# A minibinder against an Enterococcus DUF3284 domain-containing protein

Target sequence: MSTTSKVLKKLYTVLGEKSEGITVSEFWNYLFEDKELAKELVFDGERREGIVVGLQTRIKKGGKAVEGIKIIKNVEGKNVFILTNNNLNYLAGISNKYLQEAISIKLEVQDYAFNKSEQAIIDKYGKALEELERLNSDLEKIADKISEKIIKTDNLKNEKTKEEK

Starting binder: MSMKELEKIESLAEKFLSVPSGSKEQDKYLKKLIKAAEKSDDKRMKRFARLLKIFKDNPQAVRLIAIMALIRVLPLIFKKEKKSS

Co-folded model of the target and the binder:
């Protein structure tokens, strides 16, 4: 797998977790967290900036190789990568963040002594939280499969182009 | 959010989740849930209303969002009931 394809796969993975999108600077931080990929992204002590600049150019042009990614302006006016793939990755990000908040509330009240009416509300909350956990896991699997399909199409297109030269 | 508003959203979310997928009753409760969430002063509930509209044709997505709405209101009902006790 080429360095460029590894970078694009990382972008899809990170955007699946960051529903609001990420800046180019934030993306570089995620790239360098992957030790093996980071080795491919440095030459003569400097970041290979052209890889990410070239990726931005391909995303702005569009096409199936980068399907479901766009660049938008955030509230600070900075360019942000974001998924547009029926917004399922956006929903997965929102629901996962909300799940973590909901777990915090459950932990906050777990040491309380409850009367009958309070226990009924807490029982409803616990059942809803279990269902949210399950559905959130299912949604993440669907979003990951969509991201994998887009990356696979890109790899097939790049391989076909090389063969035709 | 008032106690009446909280109880209305709770009831609509629970009714939506309890009826068969694809039924006329499910569509009715979804529309009512969207309207109630849109009118809420709660920013989180307004976001859930928008998400319900975007994902209205995806059964698993609307179920997930309705559960998030339920999880939003239940702690608030708990807090208000505990104050009354």
């Amino acid at each position: 797998m080429s360095t460029t394809s590894k970078v694009l796969k990382k972008l899809y993975t990170v955007l699946g977790e960051k529903s609001e999108g990420i800046t180019v600077s934030e993306f570089w931080n995620y790239l360098f967290e992957d030790k093996e990929l980071a080795k491919e992204l440095v030459f003569d002590g400097e970041r290979r900036e052209g890889i990410v600049v070239g990726l931005q150019t391909r995303i702005k042009k569009g096409g199936k190789a980068v399907e479901g990614i766009k660049i938008i302006k955030n509230v600070e006016g900075k360019n942000v990568f974001i998924l547009t793939n029926n917004n399922l990755n956006y929903l997965a990000g929102i629901s996962n963040k909300y799940l973590q908040e909901a777990i915090s509330i459950k932990l906050e009240v777990q040491d309380y002594a409850f009367n009958k009416s309070e226990q009924a509300i807490i029982d409803k909350y616990g059942k809803a939280l279990e269902e949210l956990e399950r559905l959130n896991s299912d949604l993440e699997k669907i979003a990951d499969k969509i991201s994998e399909k887009i990356i696979k199409t890109d790899n097939l297109k790049n391989e076909k182009t090389k063969e035709e030269k | 959010m008032s106690m009446k508003e909280l109880e209305k959203i709770e009831s609509l979310a629970e009714k939506f989740l309890s009826v068969p997928s694809g039924s006329k009753e499910q569509d009715k409760y979804l529309k009512k849930l969207i309207k109630a969430a849109e009118k809420s002063d709660d920013k989180r509930m307004k976001r859930f209303a928008r998400l319900l509209k975007i994902f209205k044709d995806n059964p698993q997505a609307v179920r997930l969002i309705a559960i998030m709405a339920l999880i939003r209101v239940l702690p608030l009902i708990f807090k208000k009931e505990k104050k009354s006790s």

Structures and binding effects were all computed, and none was tested experimentally. Substitutions always refer to the 85-residue binder, and residues numbered above 85 belong to the target.

The starting design laid helix 4 along a largely helical surface. Leu64, Met68 and Ile71 met a hydrophobic stretch including Leu91, Tyr98 and Leu132, while Leu74 and Phe78 continued toward Ile121. Helix 3 added Phe48, Leu51 and Phe55. Salt bridges joined Glu10 and Glu14 to Lys124, Arg44 to Glu101, and Arg63 to Glu131.

## Arg47 to Val, Leu74 to Tyr, Phe78 to Val

These substitutions were predicted to be neutral for binding, so the starting design remained the current lead. Tyr74 and Val78 kept their predecessors' partners, suggesting some tolerance of size on helix 4. Position 47 only grazed the target either way.

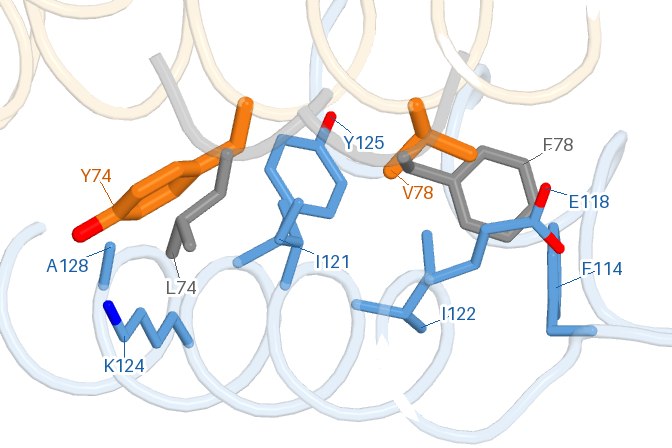
Phe78 to Val and Leu74 to Tyr near Phe114, Ile121 and Tyr125, with old side chains gray, new ones orange and target residues blue. Dashes in these pictures mark polar contacts in a single prediction; the text counts only contacts that most of the models share.

## Arg72 to Tyr, Leu74 to Met

This mutant performed far worse than the current lead in the prediction. Tyr72 rested against Tyr98 but lacked arginine's backbone hydrogen bond to it. Met74 lost Ile121, and Glu81 lost its hydrogen bond to Ser117. Either substitution could have loosened helix 4.

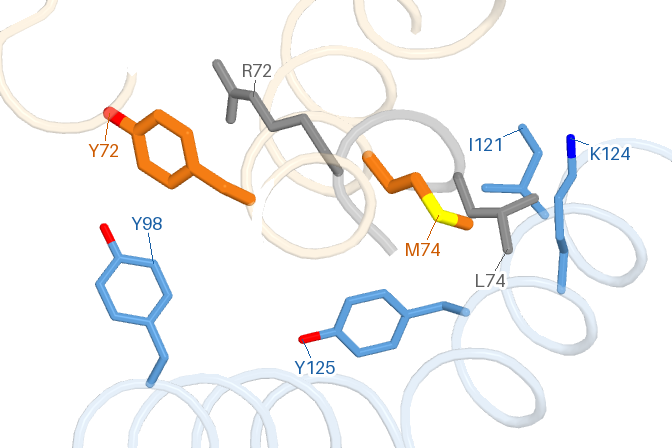
Leu74 to Met and Arg72 to Tyr near Tyr98, Ile121 and Tyr125.

## Arg63 to Tyr, Glu81 to Tyr

The computed result was a large loss in affinity, with no reliable binding arrangement. Arg63 had paired with Glu131, and Glu81 had hydrogen-bonded to Ser117. Tyrosine cannot form a salt bridge, which may have mattered at 63.

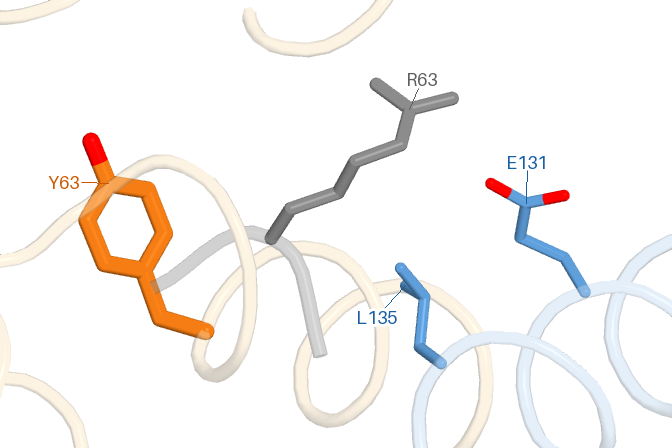
Arg63 to Tyr, overlaid on the earlier pose, near Glu131 and Leu135.

## Leu64 to Arg, Leu74 to Met, Glu81 to Tyr

For modeled binding, this combination was strongly detrimental and left the binder's placement uncertain. Leu64 had nestled among Leu91, Leu132, Leu135 and Leu139, where burying a charge should be costly. However, both other substitutions had already appeared in poor mutants.

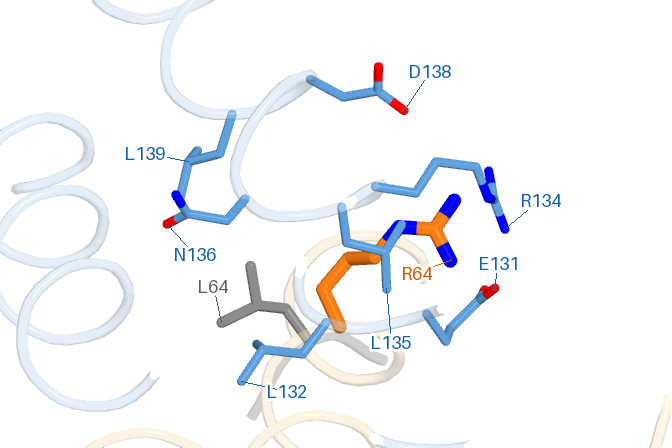
Leu64 to Arg, overlaid on the earlier pose, near Leu132, Leu135 and Leu139.

## Arg44 to Val, Arg63 to His, Arg72 to Leu

This mutant was predicted to fare far worse than the current lead, and no dependable complex emerged. It removed the arginines that had paired with Glu101 and Glu131, plausibly weakening charge complementarity. The effect of Leu72, beside Tyr98, could not be separated.

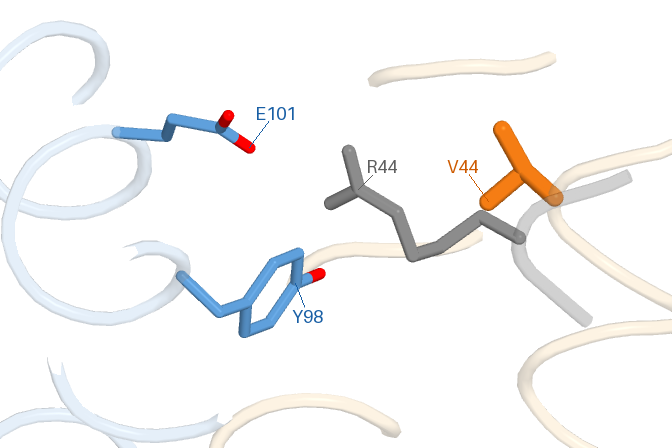
Arg44 to Val, overlaid on the earlier pose, near Tyr98 and Glu101.

## Phe48 to Trp, Met68 to Arg

Modeling gave a large loss in affinity and no trustworthy pose. Both original residues had leaned on Tyr98, with Met68 also reaching Ser95 and Leu132. Tryptophan may have crowded this mostly nonpolar site, or arginine's charge may have been unwelcome.

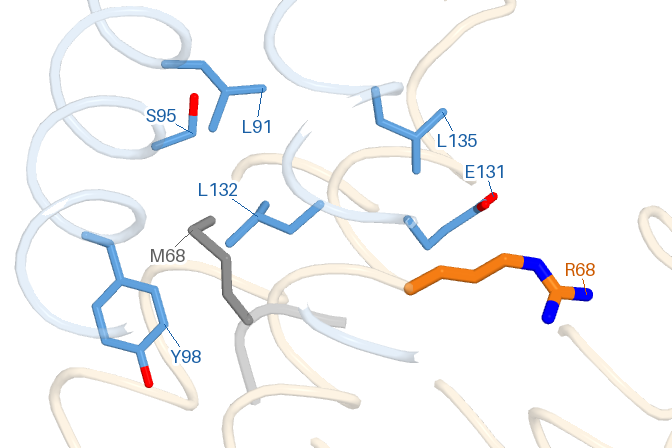
Met68 to Arg, overlaid on the earlier pose, near Ser95, Tyr98 and Leu132.

## Glu14 to Ala, Phe55 to Ile, Lys82 to Gly

These substitutions were strongly detrimental to predicted binding, leaving the docking unresolved. They removed a salt bridge to Lys124, an aromatic ring against Leu88 and Leu91, and a side chain touching Tyr112. Glycine may also have frayed the end of helix 4.

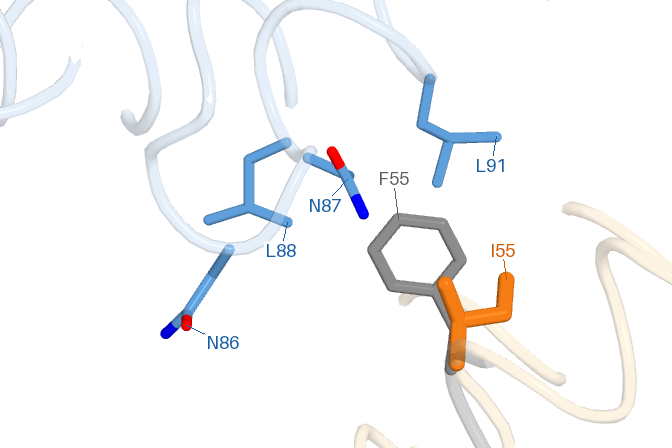
Phe55 to Ile, overlaid on the earlier pose, near Asn87, Leu88 and Leu91.

## Ile67 to Thr, Pro75 to Met

This mutant outperformed the current lead in the prediction and replaced it. The smaller Thr67 kept Glu131 and Leu132 but relinquished Ala128, which binder Leu70 now touched. Met75 retained proline's partners, Ile105 and Tyr125. Removing a proline may have regularized helix 4, though neither substitution was tried alone.

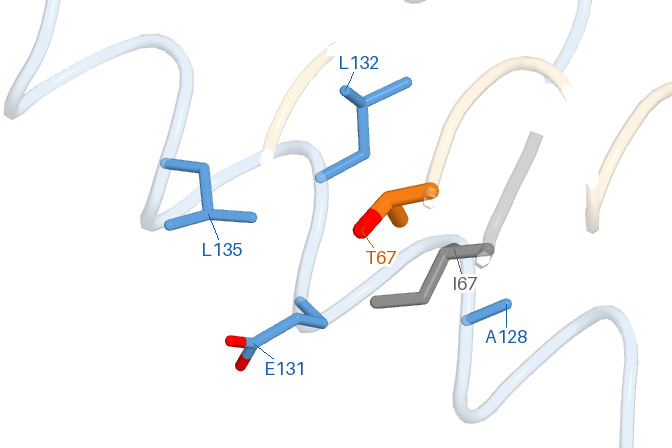
Ile67 to Thr near Ala128, Glu131 and Leu132.

## Ile54 to Arg, Met68 to Arg, Leu74 to Ile

The calculation showed a large loss in affinity, without a credible pose. Ile54 had lacked a stable contact, whereas Met68 and Leu74 had lain against Tyr98 and Tyr125, respectively. This second setback involving Arg68 suggested, without proving, that the position disfavors charge.

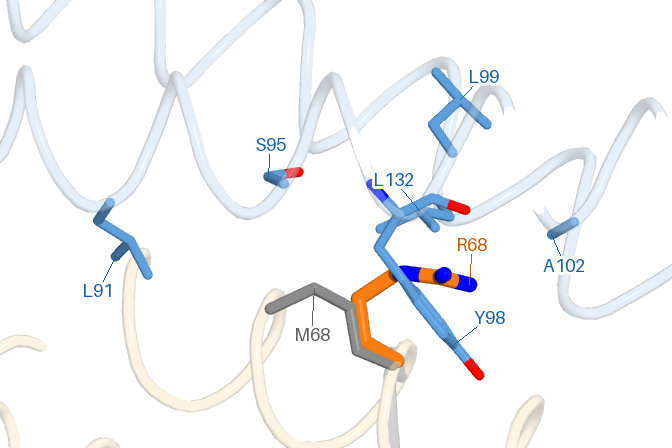
Met68 to Arg, overlaid on the earlier pose, near Leu91, Tyr98 and Leu132.

## Gln60 to Ser, Arg72 to Gln, Lys82 to Arg

For predicted binding, these substitutions were beneficial, and the mutant became the current lead. Gln72 kept the backbone hydrogen bond to Tyr98 and added further hydrogen bonding and packing there. Arg82 preserved lysine's salt bridge to Glu118, while reaching Tyr112 and hydrogen-bonding to the Ala113 backbone. These polar gains may have outweighed Ser60 losing Ile142 and Phe78 losing Ile121.

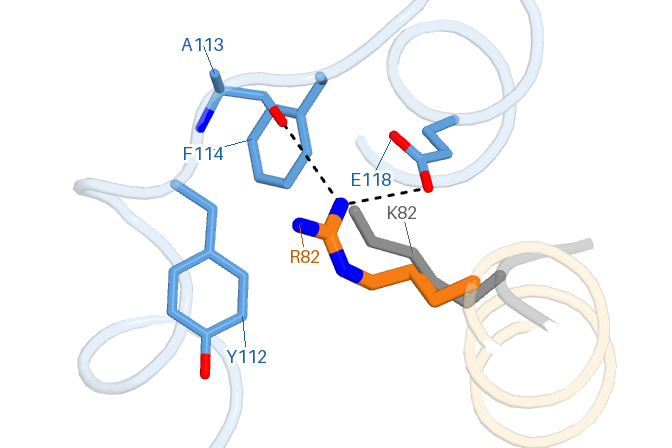
Lys82 to Arg near Tyr112, Ala113 and Glu118.

## Leu70 to Ala, Glu81 to Asp, Arg82 to Tyr

This mutant was computed to perform worse than the current lead. Ala70 no longer reached Ala128, and Asp81 held Ser117 but lost Ile121. Tyr82 lay against Tyr112 and Phe114, yet gave up the Glu118 salt bridge and Ala113 hydrogen bond, a plausible source of the decline.

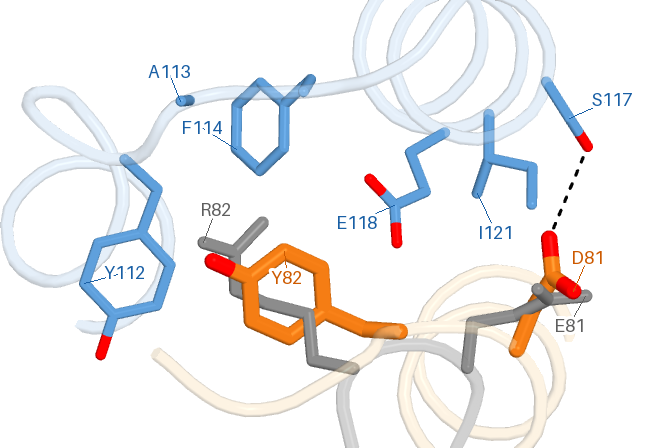
Arg82 to Tyr and Glu81 to Asp near Tyr112, Ser117 and Glu118.

## Arg44 to Lys, Phe55 to Trp

The prediction was a large loss in affinity, with no convincing placement. Both substitutions preserved chemical character, but lysine might pair less well with Glu101, and tryptophan might not fit where Phe55 had met Asn86, Asn87 and Leu91.

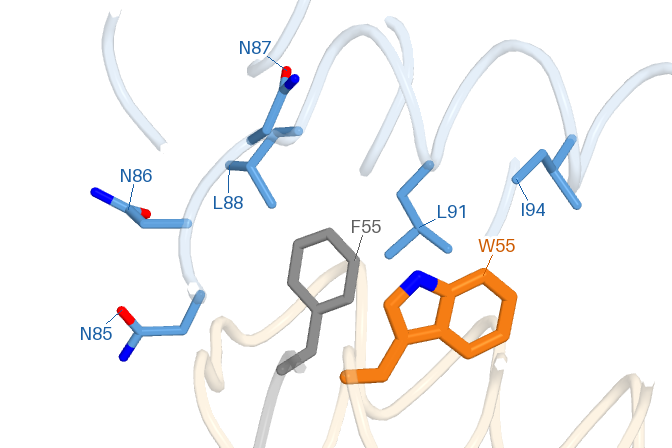
Phe55 to Trp, overlaid on the earlier pose, near Asn86, Asn87 and Leu91.

## Glu14 to Pro, Arg47 to Lys, Ile54 to Val

For modeled binding, this set was neutral and was not carried forward. Pro14 lost the Lys124 salt bridge, and Lys47 kept Ile94 but lost a hydrogen bond to Tyr90, suggesting both bonds were dispensable. Position 54 lost only a glancing contact with target Asn85.

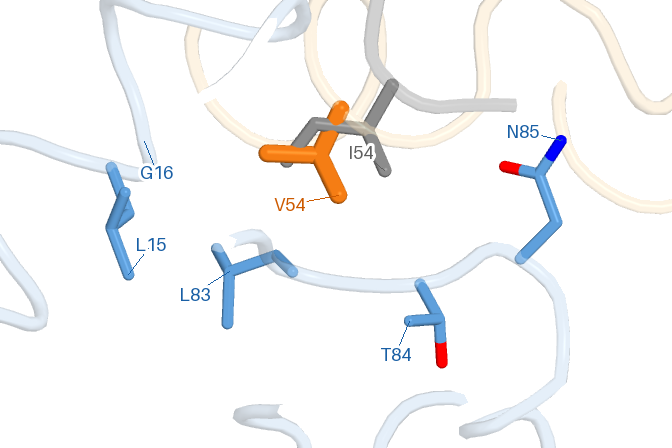
Ile54 to Val near target Leu83, Thr84 and Asn85.

## Arg50 to Leu, Thr67 to Ile, Glu81 to Leu

This mutant performed on par with the current lead in the prediction and was not retained. Leu50 picked up target Ile72, Ile67 added Leu135, and Leu81 traded its Ser117 hydrogen bond for packing. The tolerated return of isoleucine hinted that Met75 had mattered more than Thr67.

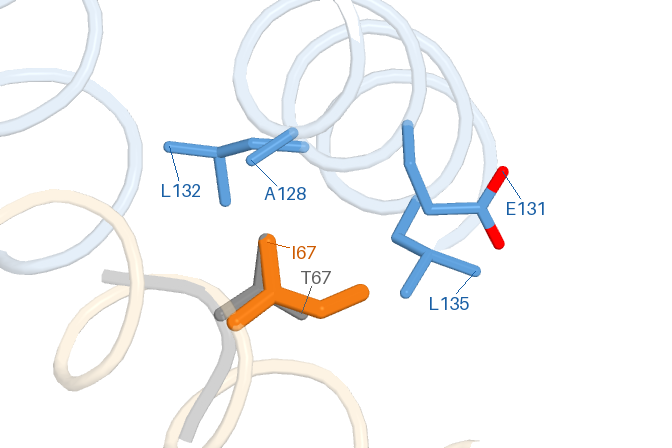
Thr67 to Ile near Glu131, Leu132 and Leu135.

## Phe78 to Leu, Glu81 to Asn

Predicted affinity was essentially unchanged, so the current lead stood. Leu78 kept Phe114, Glu118 and Ile122, while Asn81 only brushed Ser117 and Ile121. Like Val78 earlier, Leu78 suggested that an aromatic ring was unnecessary here.

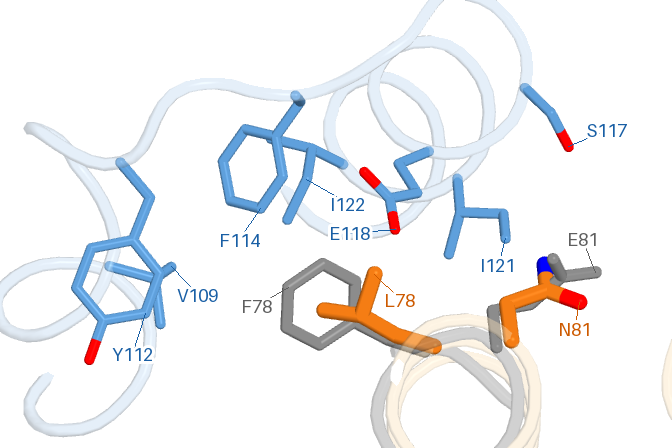
Phe78 to Leu and Glu81 to Asn near Phe114, Ser117 and Ile122.

## The final design and what the target wants

The best design carried Gln60 to Ser, Ile67 to Thr, Arg72 to Gln, Pro75 to Met and Lys82 to Arg. It was predicted to bind better than the start, through a confidently modeled interface.

Final binder: MSMKELEKIESLAEKFLSVPSGSKEQDKYLKKLIKAAEKSDDKRMKRFARLLKIFKDNPSAVRLIATMALIQVLMLIFKKERKSS

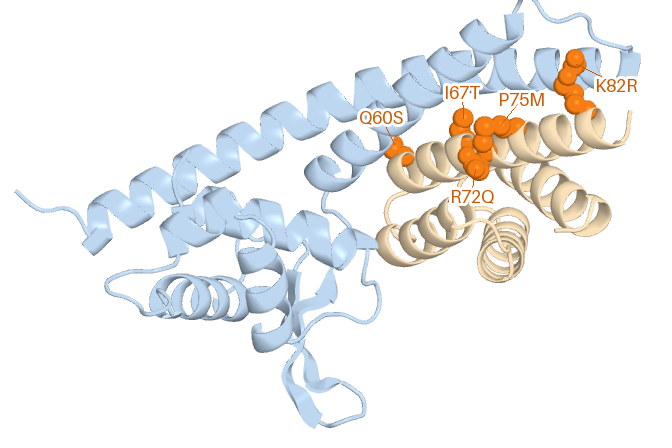
The final complex, with the target pale blue, the binder pale orange and substituted side chains as orange spheres.

The predictions favored a hydrophobic face on helix 4, with Leu64, Met68 and Ile71 covering the stretch around Leu91, Tyr98 and Leu132, supported by Phe48 and Phe55. They also favored methionine at 75 against Ile105, glutamine at 72 for hydrogen bonding to Tyr98, and arginines at 44, 63 and 82 facing Glu101, Glu131 and Glu118. Positions 14, 47, 67 and 78 appeared more forgiving, as did 81, except perhaps for tyrosine.

Although every mutant combined substitutions, the predictions argued against charge at 64 or 68, bulkier rings at 48 or 55, and giving up those arginines.